A phenylalanine, the only aromatic residue in the site, sat among aliphatic and acidic side chains on a largely helical surface of the target, a bacterial type II toxin-antitoxin system RelE/ParE family toxin. The binder was an antibody Fv, with its heavy chain (HC) and light chain (LC) each numbered sequentially. All structures and effects on binding were computed, not measured.

Target sequence: MKYKILRTDKAEEQLREIIFYIADDSGDIDIALGYLDKIETAINRLQEFPESGSVPRYSILKKQGYRVVIVERHLVFYKINEADKLVIIYAIVDGRREYRNLI

Starting Fv: VH: QVQLQQSGPELVRPGVSVKISCKGSGHISKREINHWVRQSHVKSLEWIGVIHAHYRFLNYNQRFKGKATMTVDKSSSTAYLELARLTSEDSAIYYCSRRRSHDGVPFAYWGQGTTLTVSS VL: DIMLTQSPLSLPVSLGDQASISCRSSQGLLNSLGNNNLEWYLQKPGQSPKLLIYKASNLYSGVPDRFSGSGSGTDFILKISRVEAEDLGVYYCFQSRGLQLTFGGGTKLEIK

Here is the predicted structure of the unmutated complex.
């Protein structure tokens, strides 16, 4: 059984900003694209294993139905729409920063 | 080995748009990245931008934001460069190039170039 | 933006001469892995550019060993130990450090 992956515009922009930051910080776009591949691979795995993510640390996010996939230092927040067989990516954020207002 | 075939030369009037194609001999893998570069008599080689079709990543040279639009059709292994509101300053040879992200060589494979002439 | 300044703009030579082409970057090109993201390309008349050197000093596959690259940080040199007729054309340095990629202005290697 495969779920369809959808991404919010906010999640897409957050991912672009992360990749741009890594490219600037490392001085190498190939390093940034390698990291992008790690994030994309983790997201694509949710097509077959939508419940494989962890429970969020904060209870408010847990109560809202979020699940999280951790990729190195970043958190991928998503929800499962079981009725429509959808996984919706809502945010991709740096786990070391205060991220509750970025979701 | 990737072989890149670009669309033929274009002669256009100022103010119009043009769309240049770059077709690869195989499917665009997730390891391949498309670059666009132009070459004019005045400024020589200028990098236009990069697009990674599989992950919807793209980045433009700031000078080409609003001028250039890059897209990729993965099913046909074709990259596109659309240029808008053309002026004589856009007359140049436009090259596509593909590289694999793990090779560390951004211009490993080049198309033959597409000559664009914007009449004055 | 990182500016690349090549010198000379034109380099007339006799066949068999040694040639040196300089590329100076406005910023350091070292990445987090310790590589200088500087490349050298040759464009022969009527052709697209072809890669010669990557990461400042690495010879690309199929490139003759009379070509060598050196330098680090901001100053880079391409050398040709003995110029052959097939080496004539325009040489470009290129940097790929970060998100705004740039070429040098070119150096034309031509017969005296």
């Amino acid at each position: 059984m495969k779920y369809k992956i959808l991404r919010t515009d906010k999640a897409e922009e957050q991912l672009r900003e992360i990749i741009f930051y890594i490219a600037d910080d490392s001085g190498d776009i190939d390093i940034a694209l390698g990291y992008l591949d790690k994030i994309e691979t983790a997201i694509n795995r949710l097509q077959e294993f939508p419940e494989s993510g962890s429970v969020p640390r904060y209870s408010i996010l847990k109560k809202q139905g979020y699940r999280v996939v951790i990729v190195e230092r970043h958190l991928v927040f998503y929800k499962i729409n079981e009725a429509d067989k959808l996984v919706i990516i809502y945010a991709i954020v740096d786990g070391r920063r205060e991220y509750r207002n970025l979701i | 080995q990737v072989q890149l075939q670009q669309s033929g030369p274009e002669l256009v009037r100022p103010g119009v748009s043009v769309k240049i194609s770059c077709k690869g001999s195989g499917h665009i893998s997730k390891r391949e990245i498309n670059h666009w570069v132009r070459q004019s008599h005045v400024k020589s080689l200028e990098w236009i931008g990069v697009i990674h079709a599989h992950y919807r990543f793209l980045n433009y040279n700031q000078r080409f934001k609003g001028k250039a639009t890059m897209t990729v059709d993965k099913s046909s292994s074709t990259a596109y460069l659309e240029l808008a509101r053309l002026t004589s300053e856009d007359s140049a040879i436009y090259y596509c190039s593909r590289r694999r992200s793990h090779d560390g060589v951004p211009f490993a494979y080049w198309g033959q170039g597409t000559t664009l002439t914007v009449s004055s | 933006d990182i500016m690349l300044t090549q010198s000379p703009l034109s380099l007339p030579v006799s066949l068999g001469d040694q040639a040196s082409i300089s590329c100076r970057s406005s910023q350091g090109l070292l990445n987090s892995l310790g590589n200088n993201n500087l490349e050298w390309y040759l464009q022969k008349p009527g052709q697209s550019p072809k890669l010669l050197i990557y990461k400042a000093s690495n010879l690309y596959s199929g490139v003759p060993d009379r070509f060598s690259g050196s330098g680090s940080g901001t100053d880079f040199i391409l050398k040709i130990s003995r110029v052959e007729a097939e080496d004539l054309g325009v040489y470009y340095c290129f940097q790929s450090r970060g998100l705004q990629l740039t070429f040098g202005g070119g150096t034309k290697l031509e017969i005296k």

In the starting model, that phenylalanine, target Phe20, lay against HC Phe57, HC Asn59 and LC Leu99. The HC also covered target Leu33 and Leu36 and reached Asp30, Asp37 and Glu40, while the LC held the target's turn from Ser26 to Asp28.

The first variant, LC N37F, was strongly disfavored by the calculation. LC Asn37 had hydrogen-bonded to the backbone of target Gly27. A phenyl ring may be too bulky beside this turn, but the variant could not be placed reliably enough to tell.

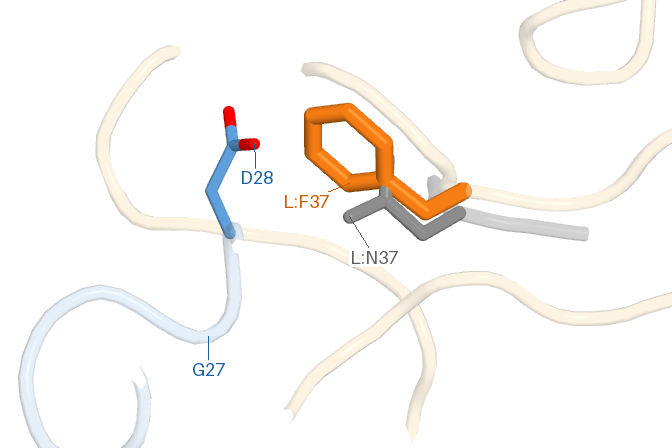
LC N37F beside target Gly27 and Asp28, with the old side chain in gray, the new one in orange and target residues in blue. Dashes in these pictures mark polar contacts in a single prediction; the text goes by what most predictions agree on, which may be fewer bonds.

HC S101D with LC N31S/S32N/L33G scored far below the parent sequence. The original LC residues had hydrogen-bonded to target Asp28 and Ser26 and rested on Ile31, and the HC edit put an acid near target Asp30. Either a disturbed turn or charge repulsion could be responsible, though no dependable structure emerged.

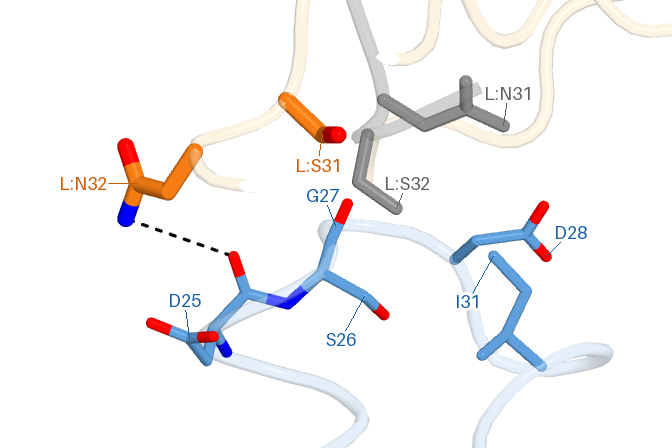
LC N31S/S32N with target Asp25, Ser26, Gly27, Asp28 and Ile31.

Combining HC F57Y/S101G with LC N31G was predicted to diminish binding sharply. HC Phe57 had occupied a hydrophobic patch of target Ile19, Phe20, Ile29, Leu33 and Leu36, where a hydroxyl might be costly to bury. Glycine also removed the LC side chain that bonded to target Asp28. The new binding mode was uncertain.

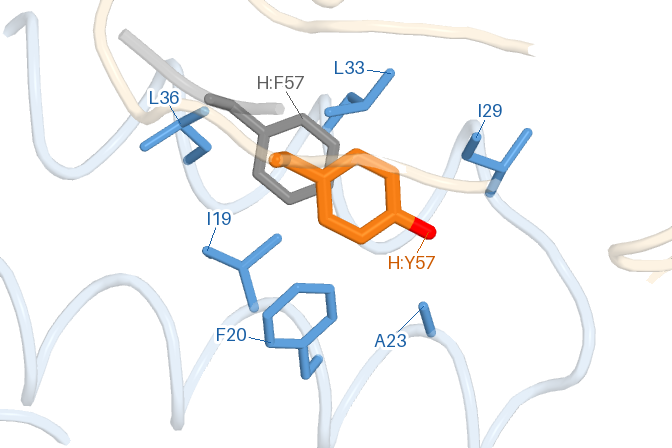
HC F57Y among target Ile19, Phe20, Ala23, Ile29, Leu33 and Leu36.

HC I33A/F57Y/G104P with LC N31L was heavily disfavored. It altered HC Phe57 and LC Asn31 again, shortened a side chain resting on target Leu33 and put a rigid proline in CDR-H3. Without a trustworthy model, these effects could not be separated.

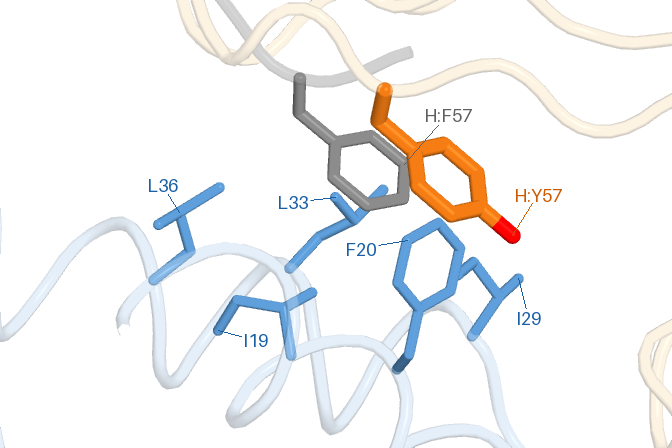
HC F57Y with target Ile19, Phe20, Ile29, Leu33 and Leu36.

HC K30R, in CDR-H1, was predicted to boost binding. The lysine had only grazed target Asp37 and Thr41, whereas arginine formed a salt bridge with the former and a hydrogen bond with the latter. Since the charge was unchanged, the gain probably came from the reach and hydrogen-bonding capacity of the guanidinium group. This variant became the parent sequence.

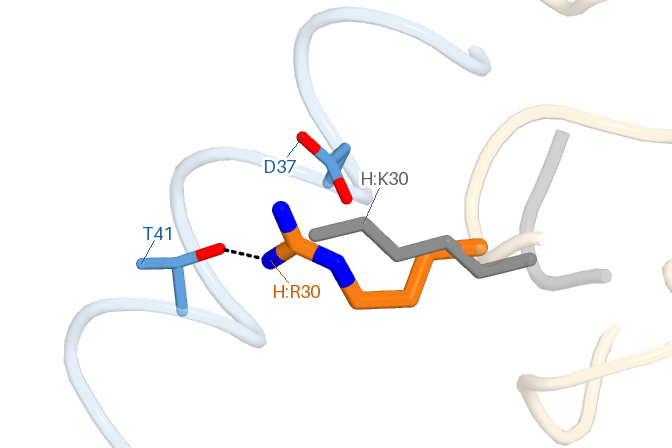
HC K30R with target Asp37 and Thr41.

HC F57I/L58R with LC R97S was predicted to destabilize the complex greatly. HC Ile57 kept target Ile19 and Phe20 but no longer reached Ile29 or Leu33, and LC Ser97 gave up the packing against target Gly27. HC Arg58 found no stable partner. The binder shifted, taking HC Arg30 away from target Asp37 and toward Glu12 and the like-charged Arg7.

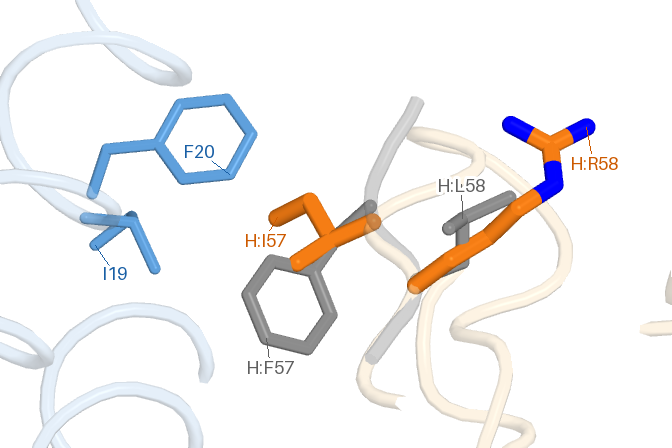
HC F57I/L58R with target Ile19 and Phe20, the old binder superposed on the new pose.

Next, HC R56H/S101R with LC S32I scored far below the parent sequence. HC His56 lost the arginine's salt bridge to target Glu12, HC Arg101 merely brushed the target, and HC Arg30 let go of target Asp37 and Thr41. LC Ile32 retained the backbone hydrogen bond to target Ser26, so the visible losses lay on the HC side.

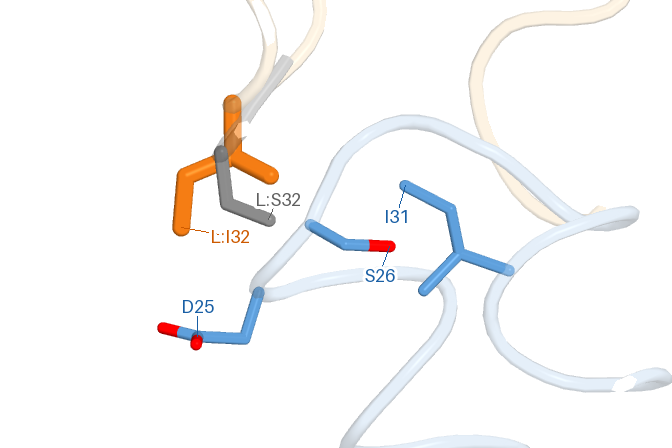
LC S32I with target Asp25, Ser26 and Ile31.

On its own, LC S32D was predicted to diminish binding severely. The serine had paired backbone to backbone with target Ser26; aspartate lost that bond and lay against target Ile31 instead. HC Arg30 also lost its bond to target Thr41. A carboxylate is plausibly unwelcome so near target Asp25 and Asp28.

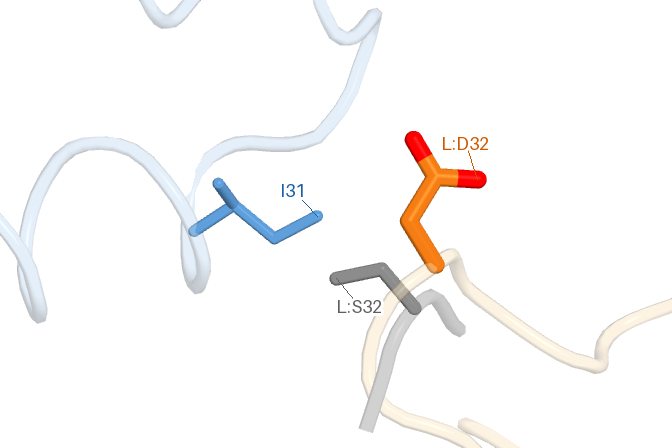
LC S32D with target Ile31, the old binder overlaid on the new pose.

HC R30N was disfavored by the calculation. The short, neutral asparagine made no lasting target contact, giving up the links to target Asp37 and Thr41. New packing by HC His52 and LC Asn31 apparently did not compensate, which supported the case for a long, basic side chain here.

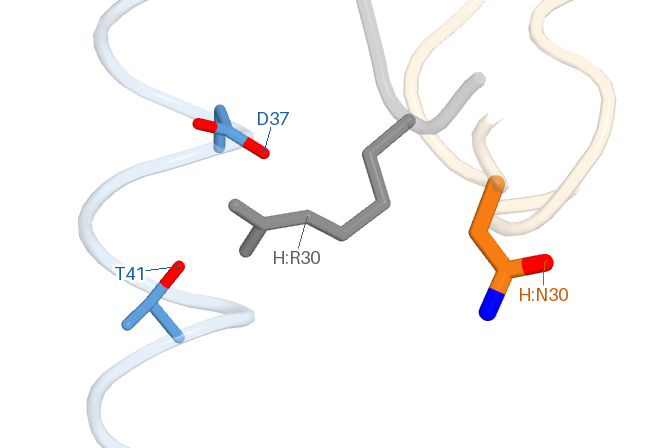
HC R30N with target Asp37 and Thr41.

HC L58E/S101L with LC L33E/N37L was predicted to stabilize the complex. HC Ser101 had hardly reached the target, but leucine lay along target Asp30, Leu33 and Gly34, where the glycine presumably leaves room on the helix. LC Leu37 exchanged hydrogen bonds for packing against target Asp28, suggesting that the lost bond alone had not explained the LC N37F result. The glutamates kept their predecessors' contacts, while HC Arg30 lost its polar links. No edit could be credited alone, and all four entered the parent sequence.

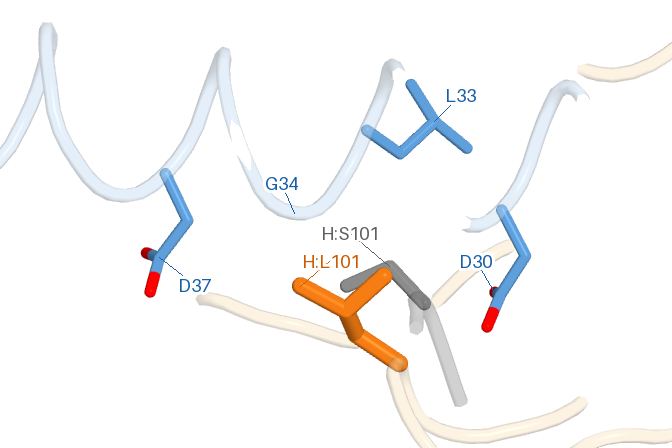
HC S101L with target Asp30, Leu33, Gly34 and Asp37.

HC H52I, in CDR-H2, scored about level with the parent sequence. Isoleucine settled against target Leu33, which histidine had only skimmed, and HC His54 gained a hydrogen bond to target Glu40. However, HC Phe57 left target Leu33 and HC Tyr55 lost packing against target Asp37, so gains and losses may have canceled. The edit was not retained.

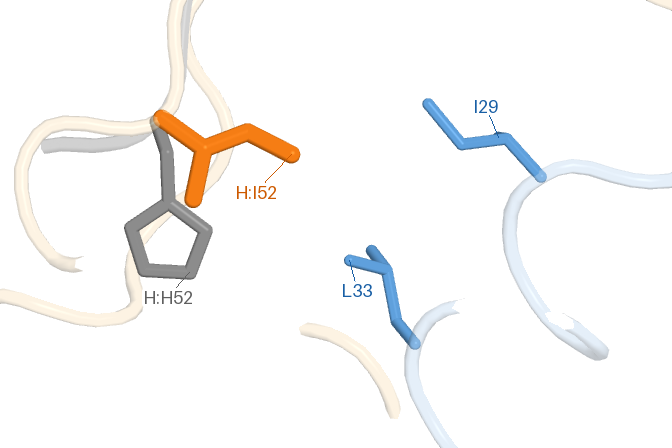
HC H52I with target Ile29 and Leu33, the old binder aligned to the new pose.

With HC E58W/L101Q and LC E33V/L37H, predicted binding was essentially unchanged. HC Gln101 traded some packing for a hydrogen bond to target Asp37, HC Trp58 reached target Arg16, LC His37 bonded to target Asp28 and LC Val33 stayed on target Ile31. New polar contacts must repay the cost of shedding water, which may explain the tie. The parent sequence was kept.

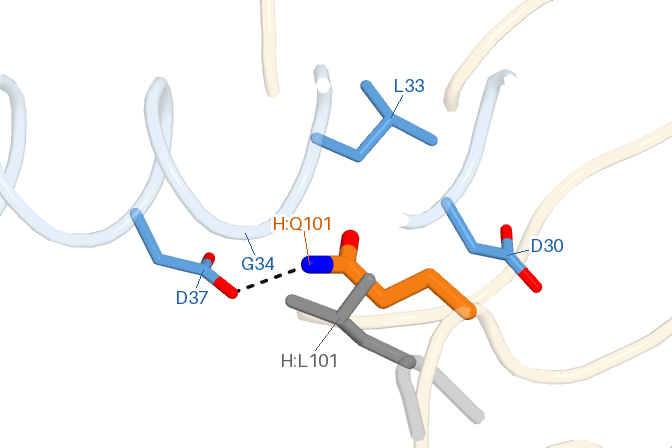
HC L101Q with target Asp30, Leu33, Gly34 and Asp37.

The calculation disfavored HC Y55N/N59W/L101Y. HC Tyr55 had spanned target Leu36, Asp37 and Glu40 and hydrogen-bonded to Asp37, but asparagine touched only Leu36. The larger rings at HC positions 59 and 101 found no new partners, leaving the loss of Tyr55 as the likeliest cause.

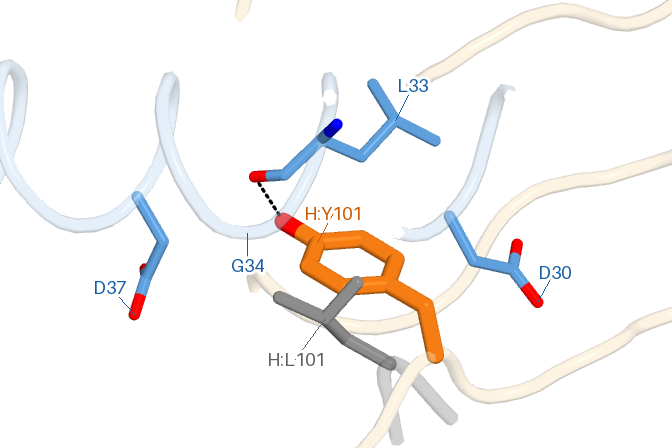
HC L101Y with target Asp30, Leu33, Gly34 and Asp37.

HC I33T/H52I with LC R97F scored above the parent sequence. HC Ile52 took over the packing against target Leu33 as the smaller HC Thr33 drew back, and LC Phe97 covered target Gly27 as arginine had. HC Arg30 regained its salt bridge to target Asp37, which HC Tyr55 released, and HC Arg31 bonded to the backbone of target Asp30. Because HC H52I alone had been neutral, the gain seemed to require at least one companion edit. All three were carried forward.

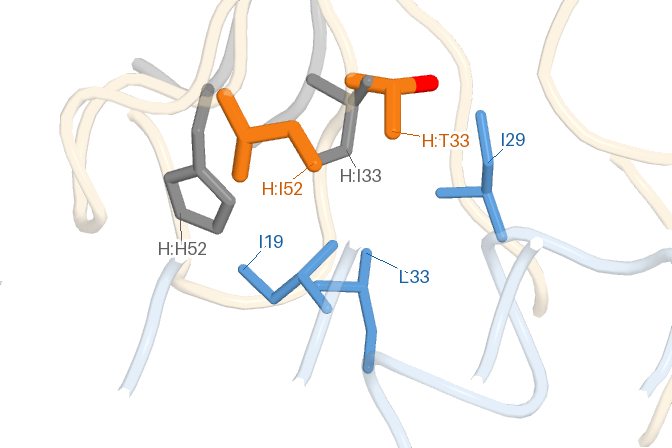
HC I33T/H52I with target Ile19, Ile29 and Leu33, the old binder superposed on the new pose.

HC Y55F with LC S32D/L99I was predicted to diminish binding. HC Phe55 lacked the hydroxyl that by now bonded to target Glu40, and it also lost contact with target Leu33. LC Asp32 kept the backbone bond to target Ser26 but sat near the like-charged Asp25, while LC Ile99 no longer reached target Ile29. Each edit may have contributed.

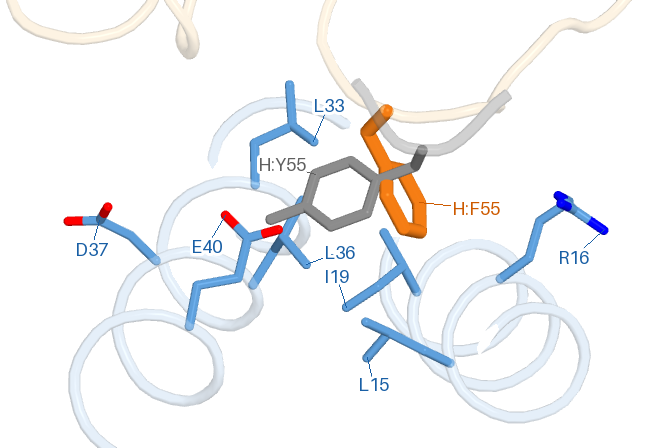
HC Y55F with target Leu15, Arg16, Ile19, Leu33, Leu36, Asp37 and Glu40.

Pairing HC Y55F with LC E33W/L37K was predicted to destabilize the complex. LC Lys37 formed salt bridges with target Asp28 and Asp30, and LC Trp33 remained on target Ile31. Against that, HC position 55 again lost its hydrogen bonds, and HC Arg31 lost its bond to target Asp30. The recurrence suggested that the tyrosine hydroxyl mattered, although the edit was not isolated.

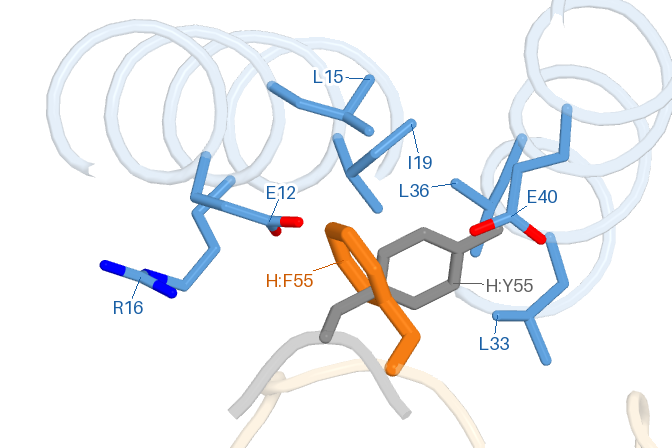
HC Y55F with target Glu12, Leu15, Arg16, Ile19, Leu33, Leu36 and Glu40.

HC R31Y with LC N31Y/E33Y/G98S was strongly disfavored. HC Arg31 had linked target Asp30 and Asp37, LC Asn31 had bonded to target Asp28, and LC Gly98 had paired with the backbone of target Gly27. The replacements may have disrupted these close polar contacts, but no reliable arrangement was obtained.

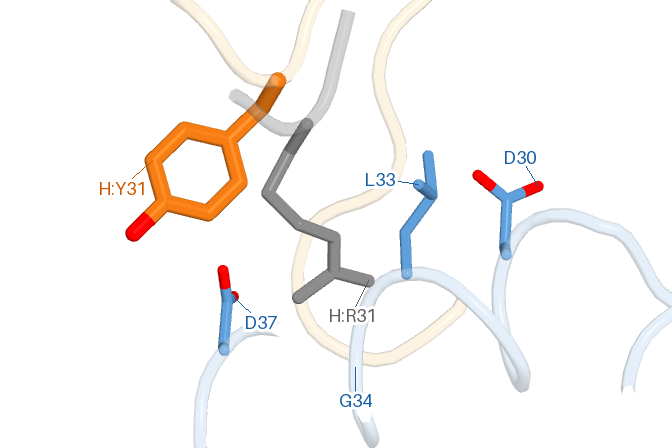
HC R31Y with target Asp30, Leu33, Gly34 and Asp37, the variant overlaid on the earlier design's pose.

HC N34F scored far below the parent sequence. Neither side chain made steady contact with the target, and the loss of the bond between HC Arg31 and target Asp30 hardly explained so large a drop. The ring may have distorted CDR-H1 from within.

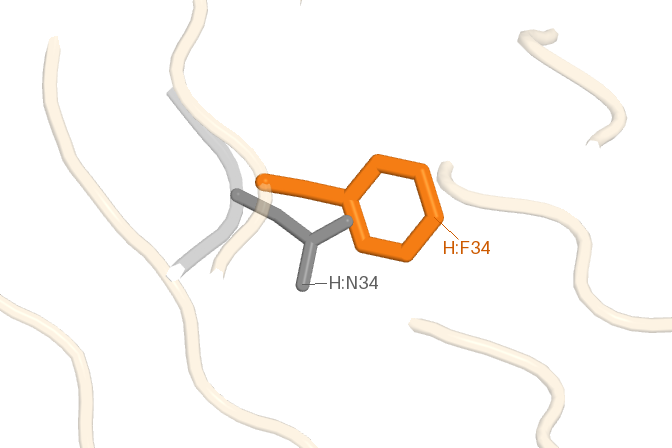
HC N34F, with the old binder aligned to the new pose and no target residue near enough to draw.

The best design overall carried HC K30R/I33T/H52I/L58E/S101L and LC L33E/N37L/R97F. It scored far above the starting Fv, and its interface was predicted with confidence.

Final Fv: VH: QVQLQQSGPELVRPGVSVKISCKGSGHISRRETNHWVRQSHVKSLEWIGVIIAHYRFENYNQRFKGKATMTVDKSSSTAYLELARLTSEDSAIYYCSRRRLHDGVPFAYWGQGTTLTVSS VL: DIMLTQSPLSLPVSLGDQASISCRSSQGLLNSEGNNLLEWYLQKPGQSPKLLIYKASNLYSGVPDRFSGSGSGTDFILKISRVEAEDLGVYYCFQSFGLQLTFGGGTKLEIK

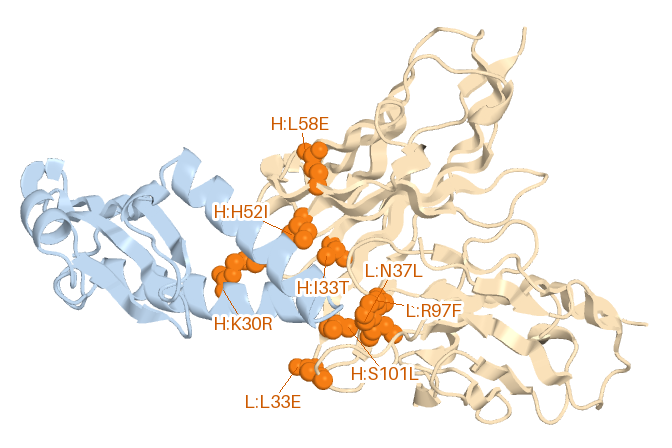
The whole final complex, with the target in pale blue, the binder in pale orange and side chains that differ from the start as orange spheres.

For this target, the predictions favored a hydrophobic center bordered by partners for the acidic residues. At the center, they preferred phenylalanine at HC 57 and leucine at LC 99 around target Phe20, and tyrosine at HC 55, whose ring covered target Leu15, Ile19, Leu33 and Leu36 while it bonded to Glu40. Along the acidic helix, they favored arginines at HC 30 and 31 facing target Asp37. Leucine at HC 101 and LC 37 was favored only within a group of edits, as were HC Thr33, HC Ile52 and LC Phe97.

At the target's turn, the preferred designs kept small residues that made close hydrogen bonds: LC Asn31, Ser32 and Gly98. HC 58 and LC 33 appeared more permissive. The clearest things to avoid, each tested alone, were aspartate at LC 32, phenylalanine at LC 37 or HC 34, and a short, neutral asparagine at HC 30. Added bulk or new salt bridges did not by themselves ensure better predicted binding, especially when established contacts were lost in exchange.